Nanobody design against a Francisellaceae FeS cluster biogenesis protein

The target was an FeS cluster biogenesis domain-containing protein from Francisellaceae.

Target sequence: MVEVFDPNNSILEVTVAAAKHFEKHLAKDSNNIGIYVGTKLMGCSGLAYDIDFVTQQPADTTVVDQQGLRFFVSNKSMNFLNGLRIDYVKHDFGLYKLEYTNPNESARCGCGESFTV

Starting nanobody, numbered sequentially along the chain: QWQLVESGGGLVQAGGSLRLSCTASGFPLSGYVTGWYRQTAGNEREWVALITSDGNPVYADSVKGRFTISRDNAKNTVYLQMNSLKPEDTAVYYCTAQSFGAYRPAEKYWGQGTPVTVSS

Structure prediction before any mutation:
Amino acid sequence: MVEVFDPNNSILEVTVAAAKHFEKHLAKDSNNIGIYVGTKLMGCSGLAYDIDFVTQQPADTTVVDQQGLRFFVSNKSMNFLNGLRIDYVKHDFGLYKLEYTNPNESARCGCGESFTV
Amino acid sequence: QWQLVESGGGLVQAGGSLRLSCTASGFPLSGYVTGWYRQTAGNEREWVALITSDGNPVYADSVKGRFTISRDNAKNTVYLQMNSLKPEDTAVYYCTAQSFGAYRPAEKYWGQGTPVTVSS
Repeated sequence: MVEVFDPNNSILEVTVAAAKHFEKHLAKDSNNIGIYVGTKLMGCSGLAYDIDFVTQQPADTTVVDQQGLRFFVSNKSMNFLNGLRIDYVKHDFGLYKLEYTNPNESARCGCGESFTV
Repeated sequence: QWQLVESGGGLVQAGGSLRLSCTASGFPLSGYVTGWYRQTAGNEREWVALITSDGNPVYADSVKGRFTISRDNAKNTVYLQMNSLKPEDTAVYYCTAQSFGAYRPAEKYWGQGTPVTVSS
């Protein structure tokens, strides 16, 4: 068992399955150093999670270490993102997708890709 | 003290097969995302096939169905079986082992490269 200590771990929880998924993507560019976690506007006039693989720490982010990986969480979105859990789970037809569980969401739109706070 | 040693490259006709091998010394491959990148003249290295620390493979779209990656932890070796080779597969193939450290520097290891030429 590998223990990973991060004093910011209450901000973001990442499962082992999600971390393995992120590890594969990080490895596709040898310059990648971590994962950006933020929000972005969607065409439904709501928000969506913004996941990006980065080669340097983005401006205005807080570092959160989970599962041996480094996450850069947007400070601008911190009030919404605090308490977010990211998993990688099997869904219909055997397809795997990132799943976001966040107590700060109010609703998701009919398309399932955006939410309101 | 670490080393990645590649072998198995060469010249092959289109439609042929090659098997690349990469053996690590100085560290266990099982702790890393391992696999293969390739580089053509004038271009950046591009990933080809990777296998996670827990053994799950992933392939670039251009090689899916033709290439198979595997790892033998007892021999500390990663393999790339390349079938149905095309001239566009011509490149220098690099073995890599990568970890993404949160509390220590990330480790990125590269092999020396093994040339693969696929003639039409």

Every structure and binding outcome described here was predicted by computation, and none was measured.

The first mutant carried A102N in the binder's CDR3. Ala102 lay against target Asp65 and Gly68, and its backbone hydrogen-bonded to target Arg70. The replacement was predicted to destabilize the complex. The mutant could not be placed reliably on the target, so its contacts were unknown, but a larger, polar amide may have fitted poorly where a methyl group had sat.

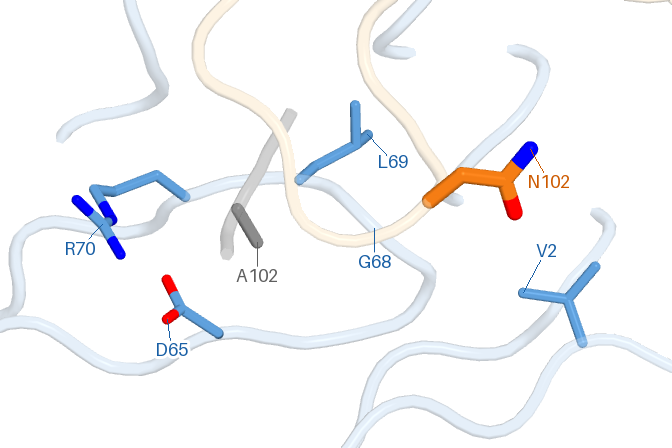
A102N overlaid on the earlier pose near target Asp65, Gly68 and Arg70, with the old side chain gray, the new one orange and target residues blue. The close-ups each come from a single predicted structure, whose polar contacts are dashed; some don't hold up in repeat predictions, and the text doesn't count them.

Q98D altered a CDR3 glutamine that touched target Ala27 and hydrogen-bonded to its backbone. Predicted binding was reduced, and no dependable pose emerged. Aspartate is shorter and cannot donate a hydrogen bond, so it may have left a negative charge facing backbone carbonyls near the end of the target helix.

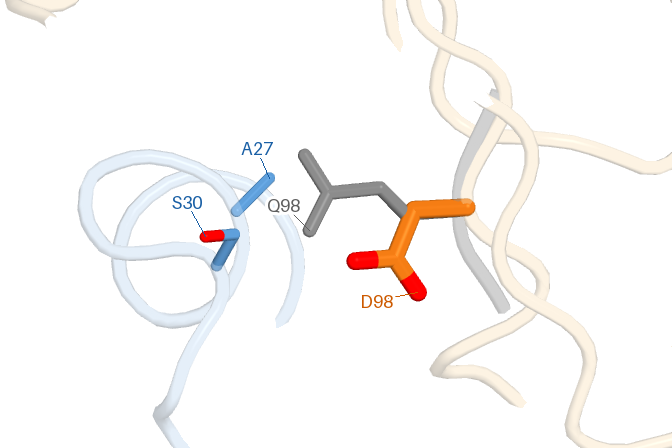
Q98D superimposed on the earlier pose, beside target Ala27 and Ser30.

F100M replaced the CDR3 ring that rested on target Glu23, Leu26, Ala27 and Leu69, between the helix and a strand. Predicted binding fell sharply, and the binder's placement became uncertain. Methionine is also hydrophobic, but its flexible chain probably could not reproduce the broad, rigid surface of the ring.

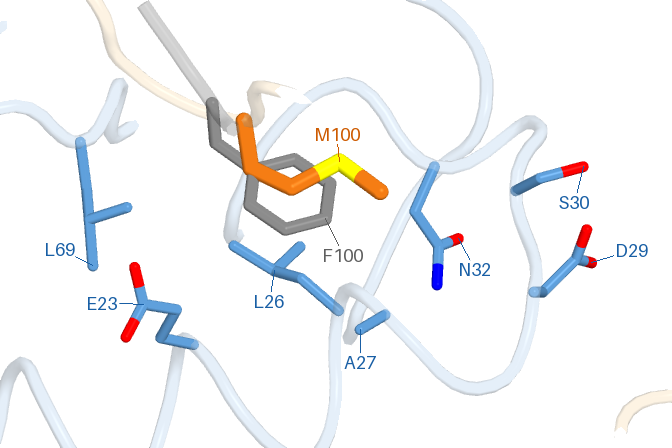
F100M among target Glu23, Leu26, Ala27 and Leu69.

Q98E returned to binder Gln98 and its hydrogen bond with the backbone of target Ala27. This replacement was predicted to destabilize the complex, and it gave no trustworthy pose. Because glutamate matches glutamine in length, the two acidic mutants together suggested that the trouble lay in the charge or the lost donor more than in reach.

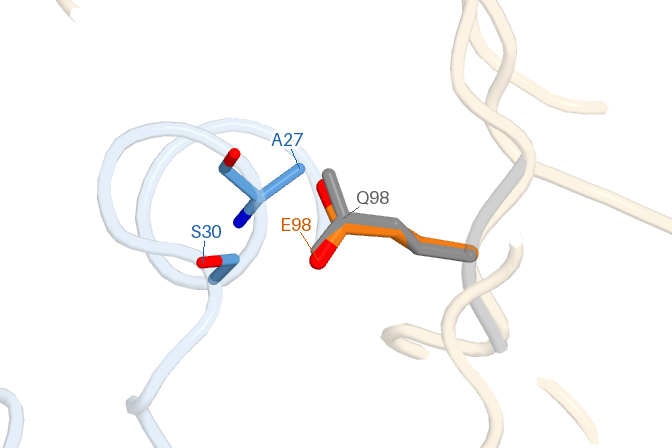
Q98E laid onto the earlier pose, with target Ala27 and Ser30.

The next mutant combined S53H in CDR2 with F100V in CDR3. Ser53 had hydrogen-bonded to target Lys20, while Phe100 covered the patch around target Leu26 and Ala27. Predicted binding was greatly reduced, with no well-defined arrangement of the two chains. Loss of the ring was a plausible cause, although this mutant could not separate the two replacements.

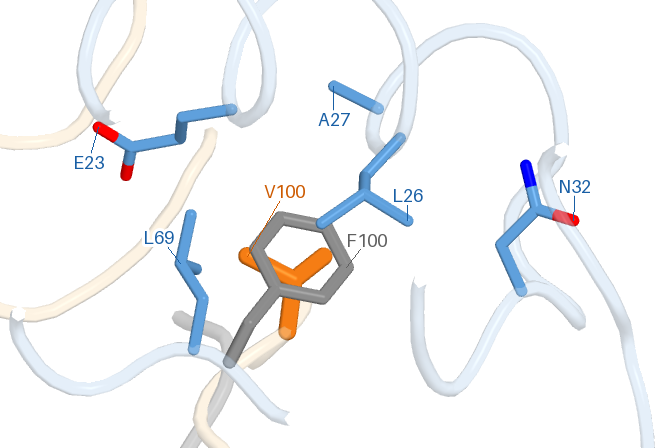
F100V from the double mutant, with target Glu23, Leu26, Ala27 and Leu69.

In CDR1, V33K changed a valine that sat against Glu23 and Ala27 on the target helix. It was predicted to destabilize the complex severely, and no reliable contacts could be read. Although lysine might in principle have paired with Glu23, a long, charged side chain was probably hard to accommodate in this close nonpolar contact.

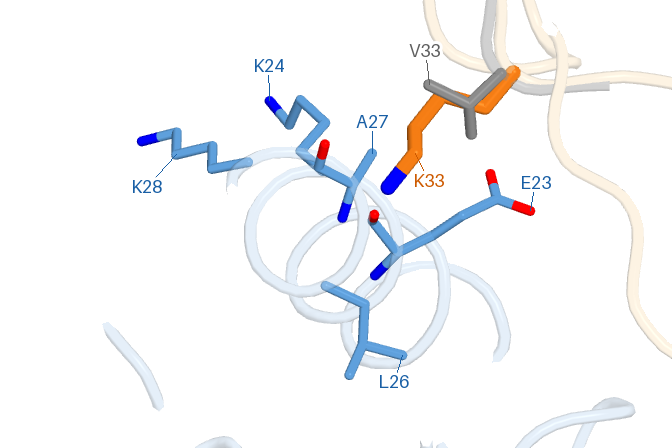
V33K overlaid on the earlier pose, facing target Glu23, Lys24, Ala27 and Lys28.

Y103H and K108S were made together in CDR3. Tyr103 had no consistent partner on the target, whereas Lys108 leaned on target Ser30. The pair reduced predicted binding and left the pose unresolved. Shortening the lysine may have removed support from the loop after the target helix, but a contribution from the histidine could not be excluded.

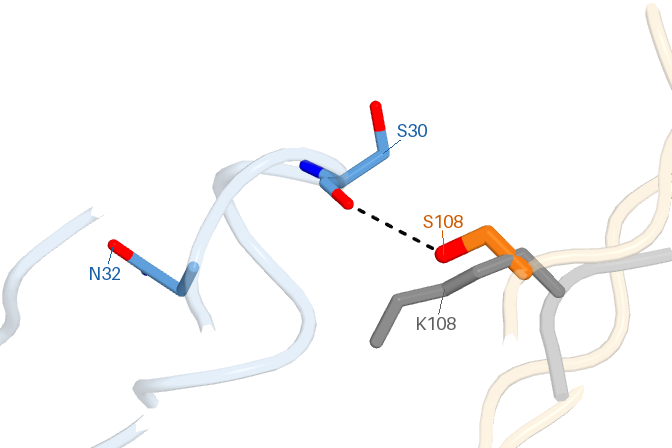
K108S from the double mutant, near target Ser30 and Asn32.

T52L exchanged a CDR2 threonine that contacted target Lys24. Predicted binding improved, and this mutant replaced the starting sequence as the working design. Leu52 still lay against Lys24, and its larger nonpolar surface may have better suited the lysine's hydrocarbon stem. Nearby, binder Asp54 gained a salt bridge to target Lys20, while binder Ser53 lost its hydrogen bond to that residue. Binder Val33 and Gln98 also eased away from target Ala27.

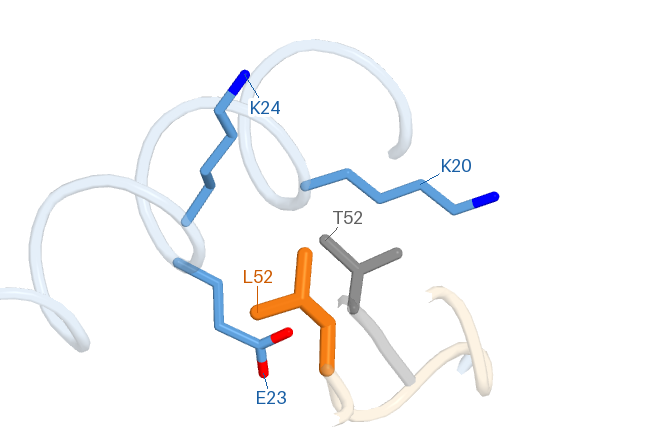
T52L beside target Lys20, Glu23 and Lys24.

F100V was then made alone on the working design, where binder Phe100 touched target Leu26, Ala27 and Leu69. A large loss of predicted binding followed, and the mutant had no convincing pose. Valine was thus damaging without any replacement at position 53, probably because its short, branched side chain could not span the patch.

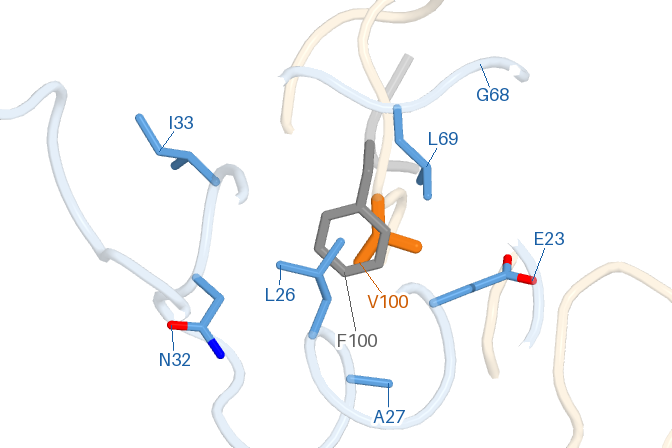
F100V with target Leu26, Ala27, Asn32 and Leu69.

K108T changed a binder lysine that now lay along target Ser30 and Asn31 and hydrogen-bonded to the backbones of Ser30 and Asn32. The replacement was predicted to destabilize the complex strongly. No secure placement was found. Threonine presumably lacked the reach and the charged amino group with which lysine engaged the loop's backbone.

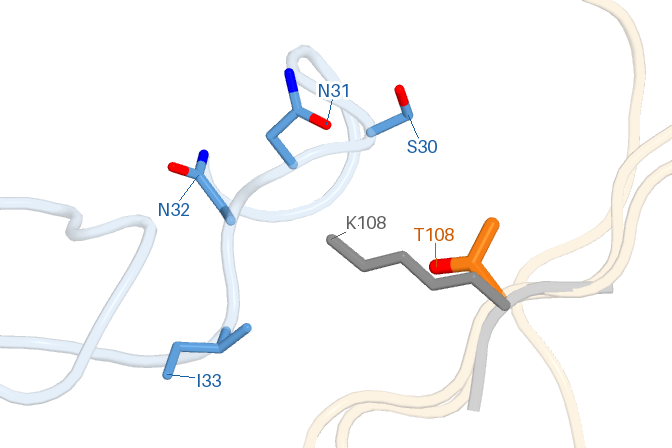
K108T superimposed on the earlier pose, near target Ser30, Asn31 and Asn32.

K108L put a hydrophobic residue in place of the same lysine, the partner of target Ser30, Asn31 and Asn32. Predicted binding was reduced. The binder adopted a different pose, in which Leu108 only grazed target Gly110 and Cys111. Leucine's side chain cannot form hydrogen bonds, so this result supported the idea that the lysine's bonds helped hold the original site.

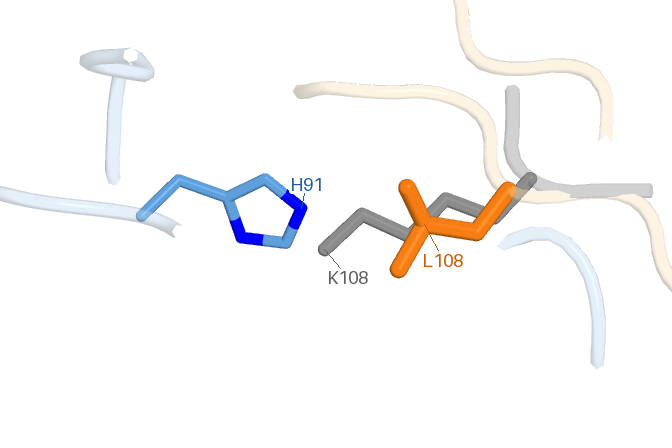
K108L near target His91, with the earlier binder laid onto the new pose.

Q98L and Y103L came as a pair in CDR3. In the working design, Gln98 made only glancing contact with target Ala27 and Ser30, and Tyr103 rested on target Val4. Together the replacements were predicted to stabilize the complex, and both were carried forward. Leu98 settled against target Ser30 and Leu103 against target Gly68, while binder Phe100 gained contact with target Asn32. Leucine at 98 may have supplied packing without the charge of the acidic variants, though neither replacement could be credited alone.

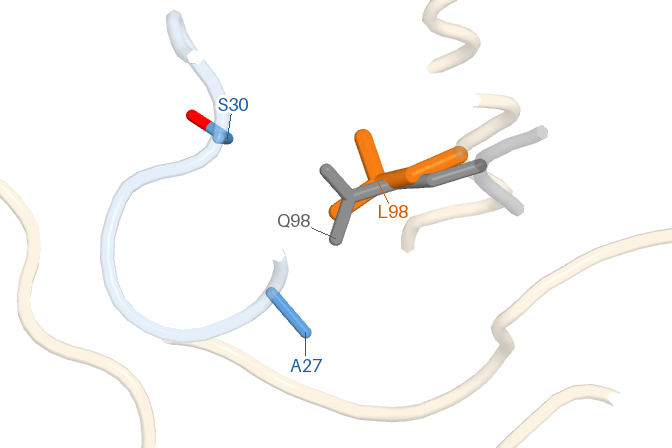
Q98L from the double mutant, beside target Ala27 and Ser30.

F100K replaced the binder ring that by then contacted target Leu26, Ala27 and Asn32. Predicted binding dropped steeply. Lys100 still touched Leu26 and Ala27, and it hydrogen-bonded to the backbones of target Leu26, Asp29, Ser30 and Asn32. Binder Ala102 gained a backbone hydrogen bond with target Gly68, while binder Lys108 lost its packing against target Asn31. The new bonds probably could not repay the cost of losing the ring and partly burying a charge.

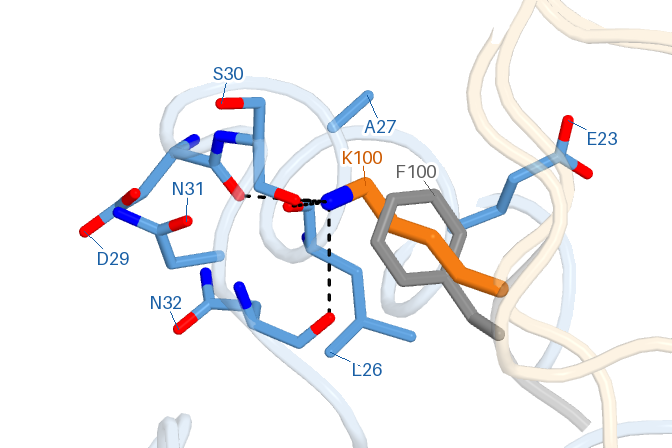
F100K among target Leu26, Ala27, Asp29, Ser30 and Asn32.

S53R changed a CDR2 serine that at this stage hydrogen-bonded to target Glu23 through both its backbone and its side chain. The mutant showed improved predicted binding and became the working design. Arg53 kept the backbone bond, formed a salt bridge with Glu23, lay against Glu23 and target Gly68, and hydrogen-bonded to the backbone of target Gln67. Its length and charge probably let it link the helix to the neighboring loop. Further hydrogen bonds appeared from binder Tyr37 to the backbone of target Asp29, and from the backbones of binder Phe100 and Ala102 to target Arg70.

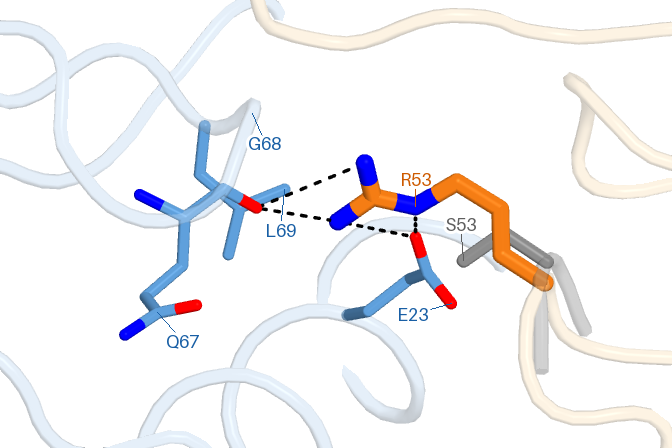
S53R with target Glu23, Gln67 and Gly68.

L103H altered a CDR3 leucine that now only brushed target Asp65 and Arg70. Predicted binding was essentially unchanged, and leucine was retained. His103 made just a marginal contact with Arg70, which suggested a tolerant position at the rim of the interface. It also made K108S the likelier source of the loss in the earlier mutant containing Y103H, though the backgrounds differed.

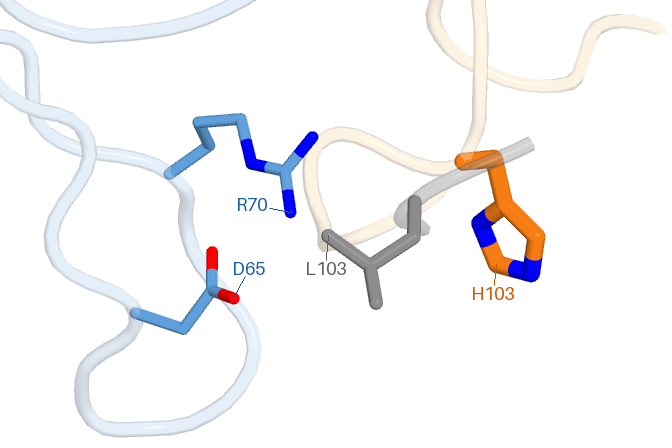
L103H near target Asp65 and Arg70.

G101Y added an aromatic side chain to a CDR3 glycine that lightly touched target Asp65, Gly68, Leu69 and Arg70. The complex was predicted to be much less stable. Tyr101 packed against Gly68, a contact that did not itself explain the loss. Glycine may have allowed a close approach or a backbone conformation that tyrosine could not.

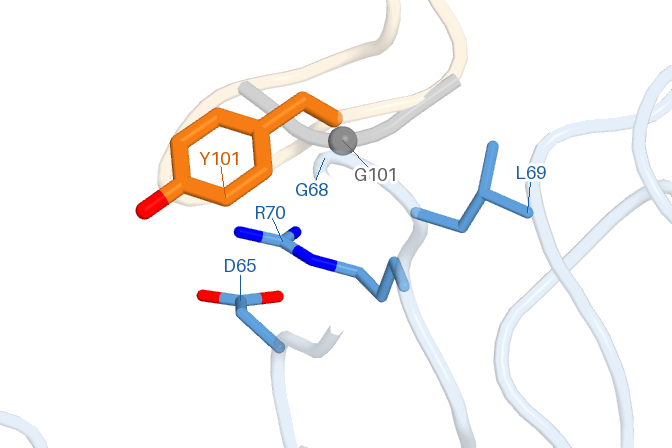
G101Y beside target Asp65, Gly68, Leu69 and Arg70.

N56T replaced a CDR2 asparagine that had no persistent contact with the target. It was predicted to stabilize the complex and joined the working design. Thr56 both touched and hydrogen-bonded to target Lys20, and binder Leu52 gained contact with the same lysine, although the bond from the binder's Ala102 backbone to target Arg70 was lost. Threonine's hydroxyl and methyl groups may have suited a partner with a polar tip and a nonpolar stem.

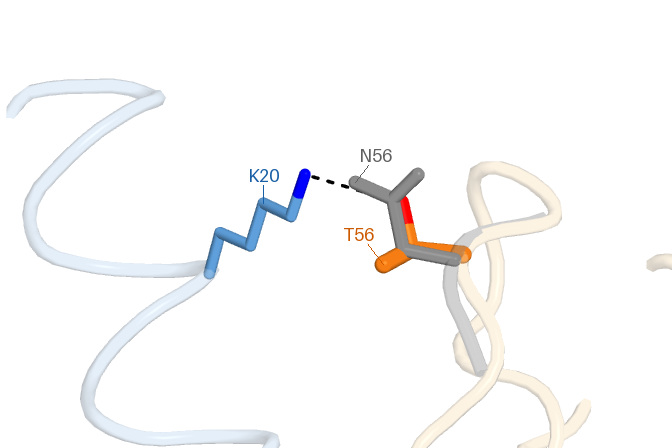
N56T next to target Lys20.

R53Q and D54E changed adjacent CDR2 residues. Arg53 had formed a salt bridge with target Glu23 and reached the backbone of target Gln67, while Asp54 was paired with target Lys20. Predicted binding was greatly reduced, and the mutant could not be positioned with any certainty. Glutamine removed the positive charge, and the longer glutamate may have disturbed the fit around Lys20, but their separate effects remained unknown.

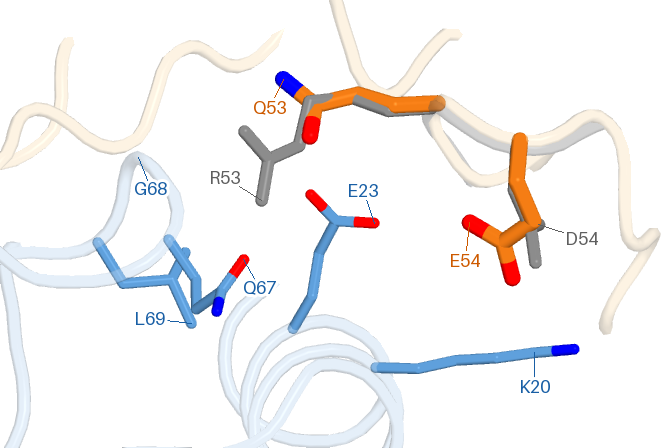
R53Q and D54E overlaid on the earlier pose, with target Lys20, Glu23 and Gln67.

The best design overall carried T52L, S53R, N56T, Q98L and Y103L. Its predicted binding was greatly improved over the start, and its interface was modelled with confidence.

Final sequence: QWQLVESGGGLVQAGGSLRLSCTASGFPLSGYVTGWYRQTAGNEREWVALILRDGTPVYADSVKGRFTISRDNAKNTVYLQMNSLKPEDTAVYYCTALSFGALRPAEKYWGQGTPVTVSS

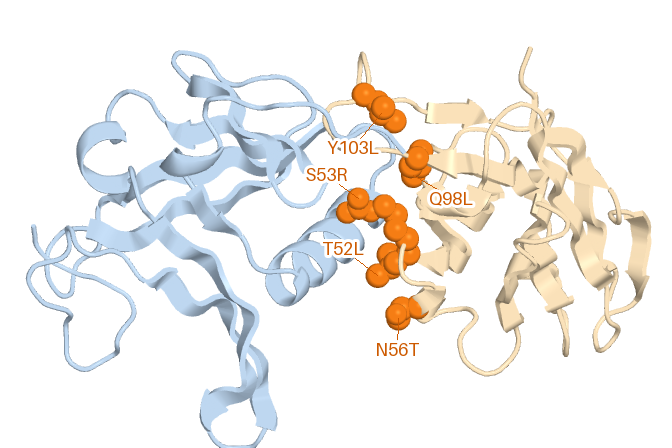
The whole final complex, with the target pale blue, the binder pale orange and side chains that differ from the start as orange spheres.

Taken together, the predictions favored a binder that covered the target helix from Lys20 to Lys28 and also held the following loop and the segment from Asp65 to Arg70. In CDR2, they favored leucine at 52 against the stems of target Lys20, Glu23 and Lys24, arginine at 53 paired with Glu23, and aspartate at 54 and threonine at 56 around Lys20. Binder Val33 supplied a compact nonpolar contact with the same helix. The framework also took part, with Tyr37 bonding to the backbones of target Ala27, Asp29 and Ser30, and Trp47, Leu50, Val58 and Trp110 of the binder added further packing, but none of these five was varied.

In CDR3, the predictions favored phenylalanine at 100 over target Leu26 and Ala27, glycine at 101 and alanine at 102 close to target Gly68 and Asp65, and lysine at 108 reaching the backbone of the target loop at Asn32. Leucine appeared to suit position 98, though it was tested only in a pair, and position 103 accepted either leucine or histidine. They disfavored lysine at 33, acidic residues at 98, loss of the ring at 100, the larger side chains tried at 101 and 102, shorter uncharged residues at 108, and the joint replacement of Arg53 and Asp54 by glutamine and glutamate.